# Fitting a Minibinder to a Bacterial Acylphosphatase

How does a small helical protein grip a surface that mixes positive charges, exposed backbone and a few greasy side chains? Polar groups give up water when they are buried and need new partners in return, while nonpolar groups need a close fit. That is the problem posed by this site on a bacterial acylphosphatase, an enzyme that hydrolyzes acyl phosphates.

Target sequence: MSRVKLRIRGRVQGVGFRHFARLEAEKYGLVGHTKNRIDGSVEIEVQGDKTSIQSFIGAMHIGPGYAEVGSVEITEIEENPYEKTFRVIF

Starting 81-residue binder: MIKTLKRFLRELYEEEMKDRKGGEKVYREILRFIEENGGDPDFAFEFMKKLRKMAKKYPEFIEEFEALINMTDYLFFDNNQ

In silico complex, binder last:
Amino acid sequence: MSRVKLRIRGRVQGVGFRHFARLEAEKYGLVGHTKNRIDGSVEIEVQGDKTSIQSFIGAMHIGPGYAEVGSVEITEIEENPYEKTFRVIF
Amino acid sequence: MIKTLKRFLRELYEEEMKDRKGGEKVYREILRFIEENGGDPDFAFEFMKKLRKMAKKYPEFIEEFEALINMTDYLFFDNNQ
Repeated sequence: MSRVKLRIRGRVQGVGFRHFARLEAEKYGLVGHTKNRIDGSVEIEVQGDKTSIQSFIGAMHIGPGYAEVGSVEITEIEENPYEKTFRVIF
Repeated sequence: MIKTLKRFLRELYEEEMKDRKGGEKVYREILRFIEENGGDPDFAFEFMKKLRKMAKKYPEFIEEFEALINMTDYLFFDNNQ
């Protein structure tokens, strides 16, 4: 089990990106959260099986229909054993 | 959705902004934008752009603008049918 933080830049806010991310995370059994940042990026932390995380990252490079993903920055971070769901944060 | 957003803005103002220098001015600028543009098809996207511009002008309120961006995206795009 591992945990990563993604910083996704491009036309990614106001396009349903966080809803898309939640559905993908649930599909792969991943936990974590997502929030929008003031600089226009989407921040995602996702934790689970390494293979599932790689699939999730691939989906984030594509995004939902109206998204235009410019870059995806990935950082390994410390696990949180208490997280049980994937949440959209506001 | 506009009513919910205005309620969230009012609560954010009362709890985080009203006792800070410039807080009422910032609140009223945000509220004015919502009231003038709330019926527009592109409102949510334009509002989030407005908030990002306001964060440059009023950097002391960045956290409040970010909270509004997150709530707006949630109401109009992430959780709405």

Every structure and outcome here is a computer prediction, not an experimental measurement. Each design is built from the running best and compared with it. Mutations are always in the binder, whose third and fourth helices face the target.

## 1. Ile30→Leu and Tyr74→Glu

Ile30, in helix 2, has no steady target contact, while Tyr74, in helix 4, rests against the target's Phe90. What happens when they become leucine and glutamate?

Computed binding goes up, and both mutations are kept. Glu74 still lies against Phe90, though the binder's Arg52 stops packing on the target's Ile38. An acid may suit this positively charged neighborhood, but neither mutation is tested alone.

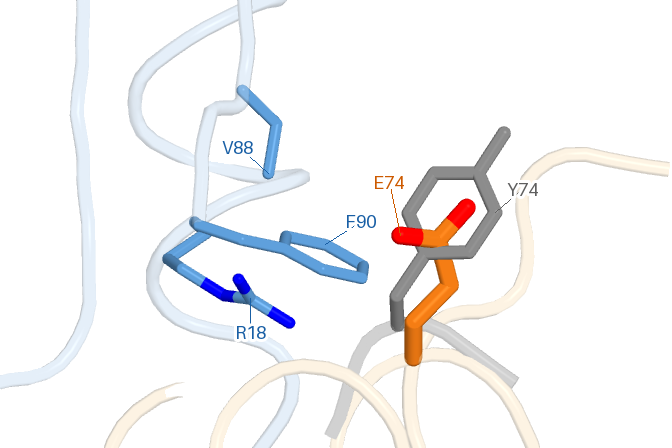
Tyr74→Glu near Arg18, Val88 and Phe90, with the old side chain gray, the new one orange and target residues blue. Here and below, any dashes link polar atoms that lie close in one sampled model; a bond that most other predictions lack is treated as absent in the text.

## 2. Asp73→Leu

Asp73, in helix 4, hydrogen-bonds to the target's Asn36 and Gly14 backbone. Can a similarly sized leucine stand in?

The predicted effect is strongly negative, with no reliable placement of the binder. Leucine cannot make those bonds and probably leaves polar target groups unpartnered.

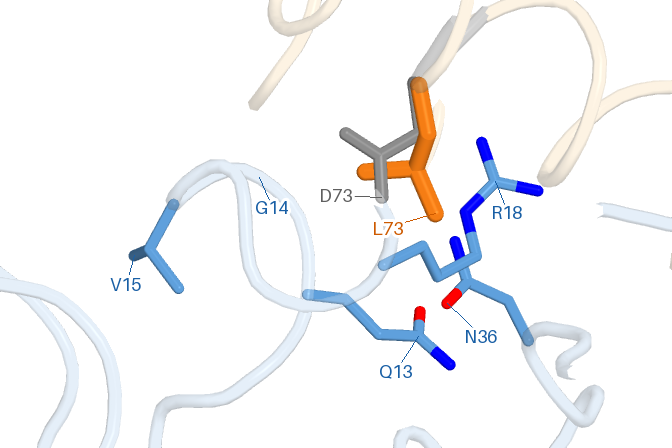
Asp73→Leu, overlaid on the earlier pose, near the target's Gly14, Arg18 and Asn36.

## 3. Glu66→Lys

Glu66, in helix 4, forms salt bridges with the target's Lys35 and Arg37, packs against Arg37 and Ile38, and hydrogen-bonds to the Ile38 backbone. What does reversing its charge do?

Computed binding goes down sharply, and the pose becomes uncertain. Lysine likely turns attraction into repulsion.

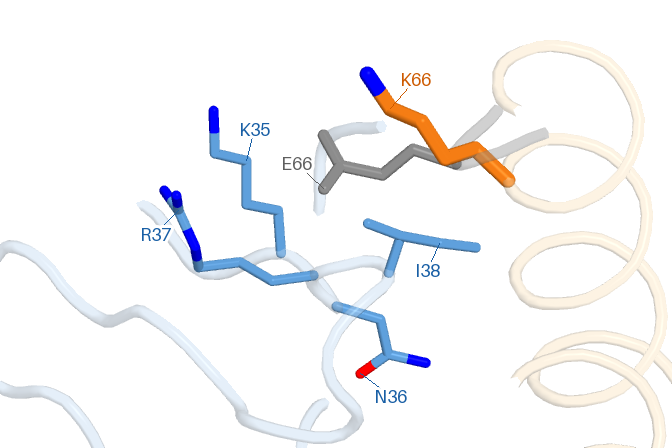
Glu66→Lys beside the target's Lys35, Arg37 and Ile38.

## 4. Met48→Gly, Arg52→Glu and Glu66→Arg

In helix 3, Met48 grazes the target's Gly14 and Arg52 hydrogen-bonds to its Gln13. Glu66 still pairs with Lys35 and Arg37. How does changing all three play out?

This design is expected to be a far weaker binder and has no dependable pose. Arg66 repeats the charge reversal, which may be enough, though glycine could also loosen helix 3 and Glu52 could lose Gln13.

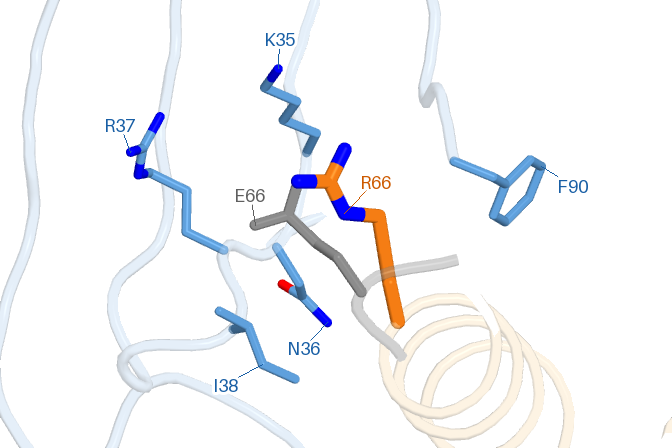
Glu66→Arg beside the target's Lys35, Arg37 and Ile38.

## 5. Ala55→Arg

Ala55, in helix 3, touches the target's Ile38. What does a long, charged side chain do here?

Computed binding goes down steeply, leaving no convincing complex. Arginine may crowd a space suited to a methyl group, while bringing positive charge near the target's Arg37.

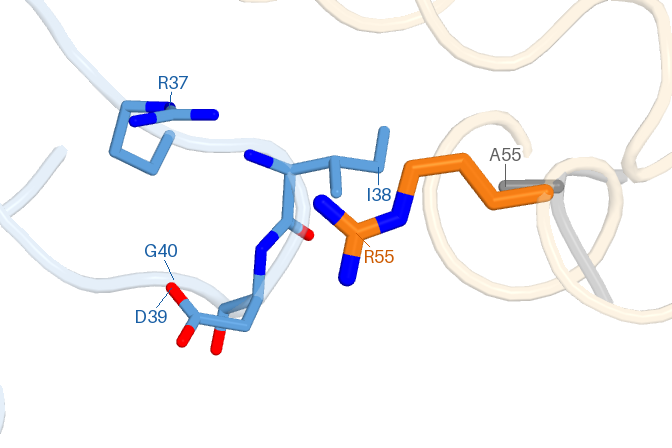
Ala55→Arg, overlaid on the earlier pose, near the target's Arg37, Ile38 and Asp39.

## 6. Ala67→Thr

Ala67, in helix 4, only brushes the target's Phe90. Does a somewhat larger residue matter?

The predicted effect is positive, and this becomes the running best. Thr67 packs against Phe90, and the binder's Asn70 gains packing with the target's Arg18. The added bulk plausibly closes a small gap.

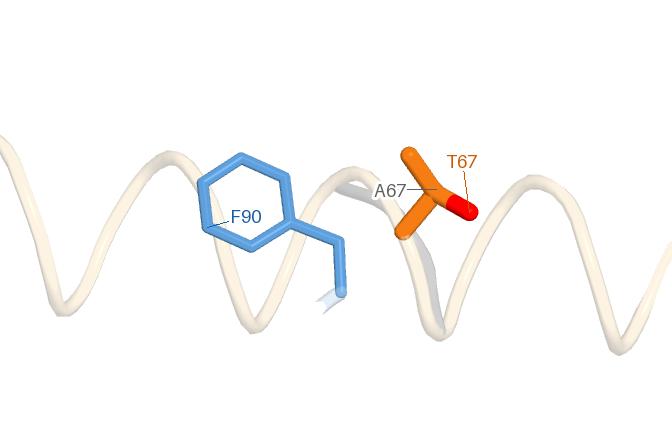
Ala67→Thr next to the target's Phe90.

## 7. Ile62→Phe and Ile69→His

Both isoleucines sit in helix 4 and lean on the target's Ile38. How do rings fare in their place?

The predicted effect is very negative, and no clear binding arrangement emerges. Rigid rings may fit poorly around Ile38, but either mutation could be responsible.

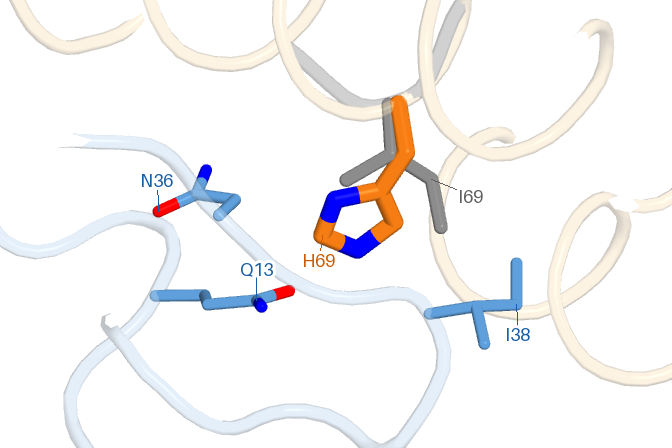
Ile69→His, overlaid on the earlier pose, near the target's Gln13, Asn36 and Ile38.

## 8. Met48→Phe

Met48 makes only glancing contact with the target's Gln13 and Gly14. What does an aromatic ring change?

Computed binding goes up, so Phe48 is carried forward. It packs against both residues, while the binder's Arg52 regains Ile38 and hydrogen-bonds to its backbone. Glycine leaves the target's backbone exposed, which probably gives a flat ring somewhere to lie.

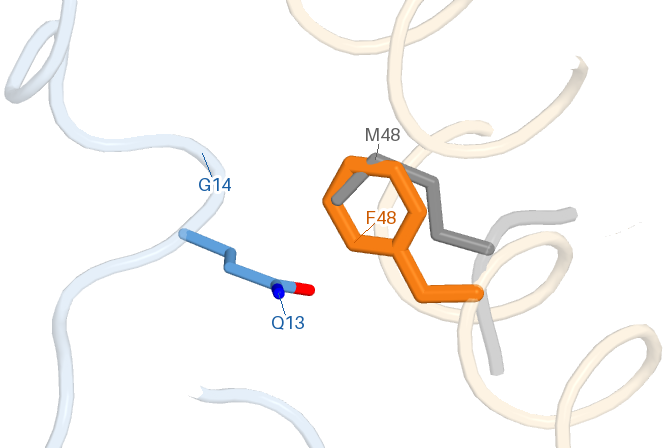
Met48→Phe by the target's Gln13 and Gly14.

## 9. Phe48→Met and Asn70→His

Phe48 covers the target's Gln13 and Gly14. Asn70, in helix 4, hydrogen-bonds to Arg18 and the Asn36 backbone, and packs against both residues and Phe90. What follows from replacing the pair?

A much weaker binder is expected, without a trustworthy pose. Earlier designs dock with Met48, so suspicion falls mainly on histidine disrupting the network at position 70, although it is not tested alone.

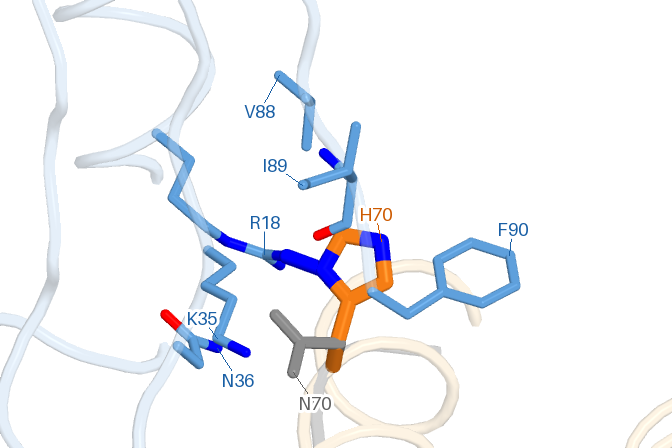
Asn70→His among the target's Arg18, Asn36 and Phe90.

## 10. Phe77→Tyr

Phe77, in helix 4, rests on the target's Gly14. What difference does a hydroxyl make?

Computed binding goes down, and the running best stands. Tyr77 stays on Gly14. The binder's Asp73 and Glu74 gain salt bridges to Arg18 and Ile62 settles against Ile38, but Thr67 loses its packing on Phe90, as does Asn70 on Arg18. This mixed exchange does not clearly explain the result.

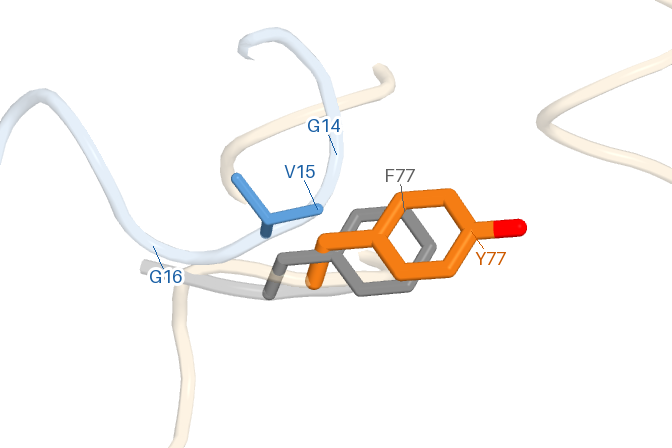
Phe77→Tyr near the target's Gly14, Val15 and Gly16.

## 11. Ile62→Thr, Phe77→Tyr and Asp78→Leu

In the running best, Ile62 skims the target's Ile38, Phe77 lies on Gly14, and Asp78 forms a salt bridge with Arg18. How do these helix 4 mutations behave together?

The design is expected to be a stronger binder, and all three are kept. Thr62 packs against Ile38, Tyr77 moves onto Gly16 and His19, and Leu78 has no lasting target contact.

Elsewhere, the binder's Phe45 gains packing with Val15, Arg52 with Asp39, and Asp73 with Arg18. Arg52 loses its bond to the Ile38 backbone, and the packing gained in design 6 disappears. Since Tyr77 alone was unfavorable, its companions may let the helix settle differently, but no single mutation can take the credit.

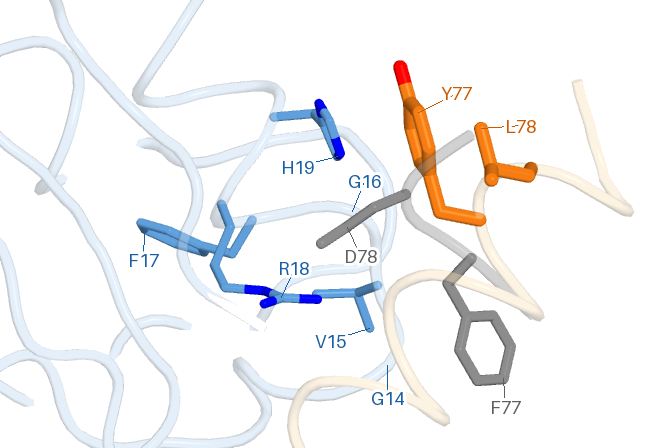
Phe77→Tyr and Asp78→Leu near the target's Gly16, Arg18 and His19.

## 12. Asn70→Gln

Asn70 hydrogen-bonds to the target's Arg18 and Asn36 backbone and touches Phe90. What if its amide reaches one carbon farther?

The predicted effect is heavily negative. Gln70 makes the same contacts, although the binder's Arg52 loses its hydrogen bond to Gln13. The extra length may nudge the binder out of position, but the contacts hardly explain so large a drop.

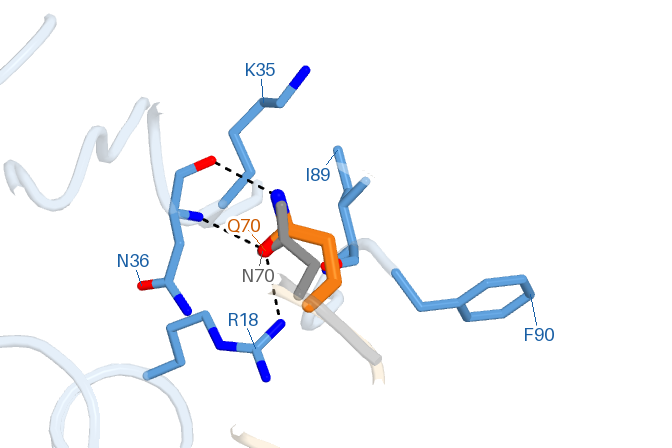
Asn70→Gln among the target's Arg18, Asn36 and Phe90.

## 13. Asn70→Asp

Asn70 again starts out bonded to the target's Arg18 and Asn36. How does an acid of nearly identical shape compare?

Computed binding goes down a long way. Asp70 gains a salt bridge to Lys35 and a further bond to Asn36, but its side chain no longer hydrogen-bonds to Arg18. The binder's Phe45 also loses Val15, and Glu74 loses Phe90. The position seems to need a short, neutral amide that can both donate and accept hydrogen bonds.

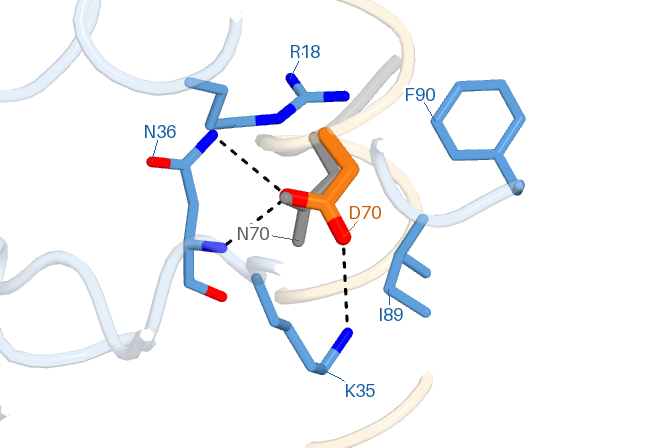
Asn70→Asp among the target's Arg18, Lys35 and Asn36.

## 14. Glu66→Lys

Glu66 still engages the target's Lys35, Arg37 and Ile38. How does lysine fare now that the binder has changed around it?

Again a far weaker binder is expected, with no settled pose. Repulsion from Lys35 and Arg37 remains the likely cause.

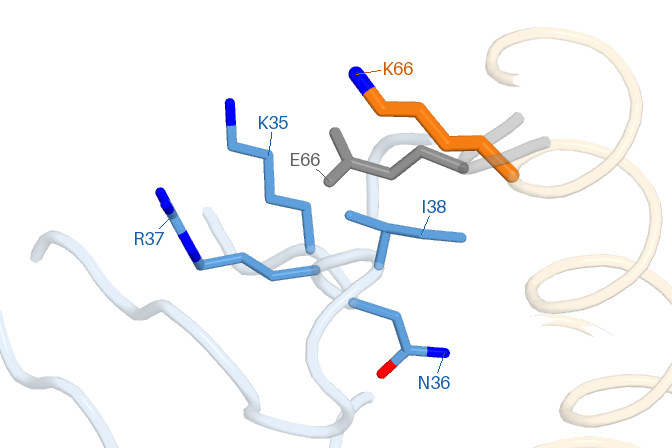
Glu66→Lys facing the target's Lys35, Asn36, Arg37 and Ile38.

## 15. Leu51→Tyr

Leu51, in helix 3, scarcely reaches the target's Ile38. What does a larger side chain do?

The predicted effect is negative. Tyr51 makes no firmer contact, while the binder's Phe45 loses Val15 and Arg52 loses Asp39. The ring may shift helix 3 without adding any grip.

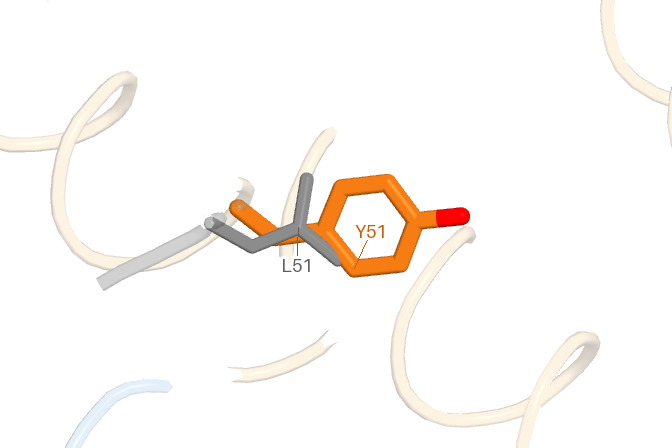
Leu51→Tyr, with no target residue close enough to be drawn.

## 16. Phe45→Asp, Phe48→Met and Tyr77→Phe

Phe45, in helix 3, packs against the target's Arg11, Gly14 and Val15. Phe48 covers Gln13 and Gly14, and Tyr77 meets Gly16 and His19. What happens when all three change?

Computed binding goes down markedly. Asp45 has no steady contact, Met48 merely grazes Gly14, and the binder's Arg52 loses Asp39. Phe77 keeps the tyrosine's contacts, so the lost helix 3 rings are the likelier cause, though the mutations cannot be separated.

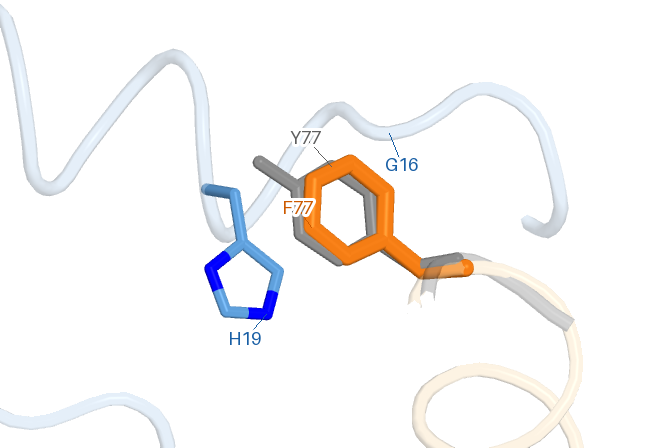
Tyr77→Phe beside the target's Gly16 and His19.

## What this target wants

Design 11 is the overall best. It has a confidently modelled interface and is expected to be a much stronger binder than the start. It carries Ile30→Leu, Met48→Phe, Ile62→Thr, Ala67→Thr, Tyr74→Glu, Phe77→Tyr and Asp78→Leu.

Final sequence: MIKTLKRFLRELYEEEMKDRKGGEKVYRELLRFIEENGGDPDFAFEFFKKLRKMAKKYPEFTEEFETLINMTDELFYLNNQ

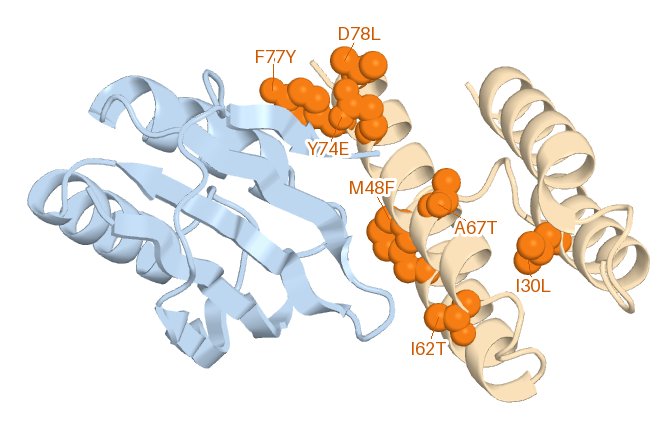
The final complex, with the target pale blue, the binder pale orange and side chains that differ from the start as orange spheres.

The predictions favor a polar core on binder helix 4: an acid at 66 for the target's Lys35 and Arg37, asparagine at 70 for Arg18 and Asn36, and aspartate at 73 for Gly14, Arg18 and Asn36. Glu74 adds contacts with Arg18, His19 and Phe90.

Around that core, they favor rings over the target's glycine-rich loop, most clearly Phe48, with less direct support for Phe45 and a context-dependent Tyr77. The target's Ile38 is cradled by the binder's compact Ala55, Thr62 and Ile69, along with Arg52, which also bonds to Gln13.

The predictions argue against positive charge at 66, leucine at 73, even close relatives of asparagine at 70, and bulky replacements around Ile38.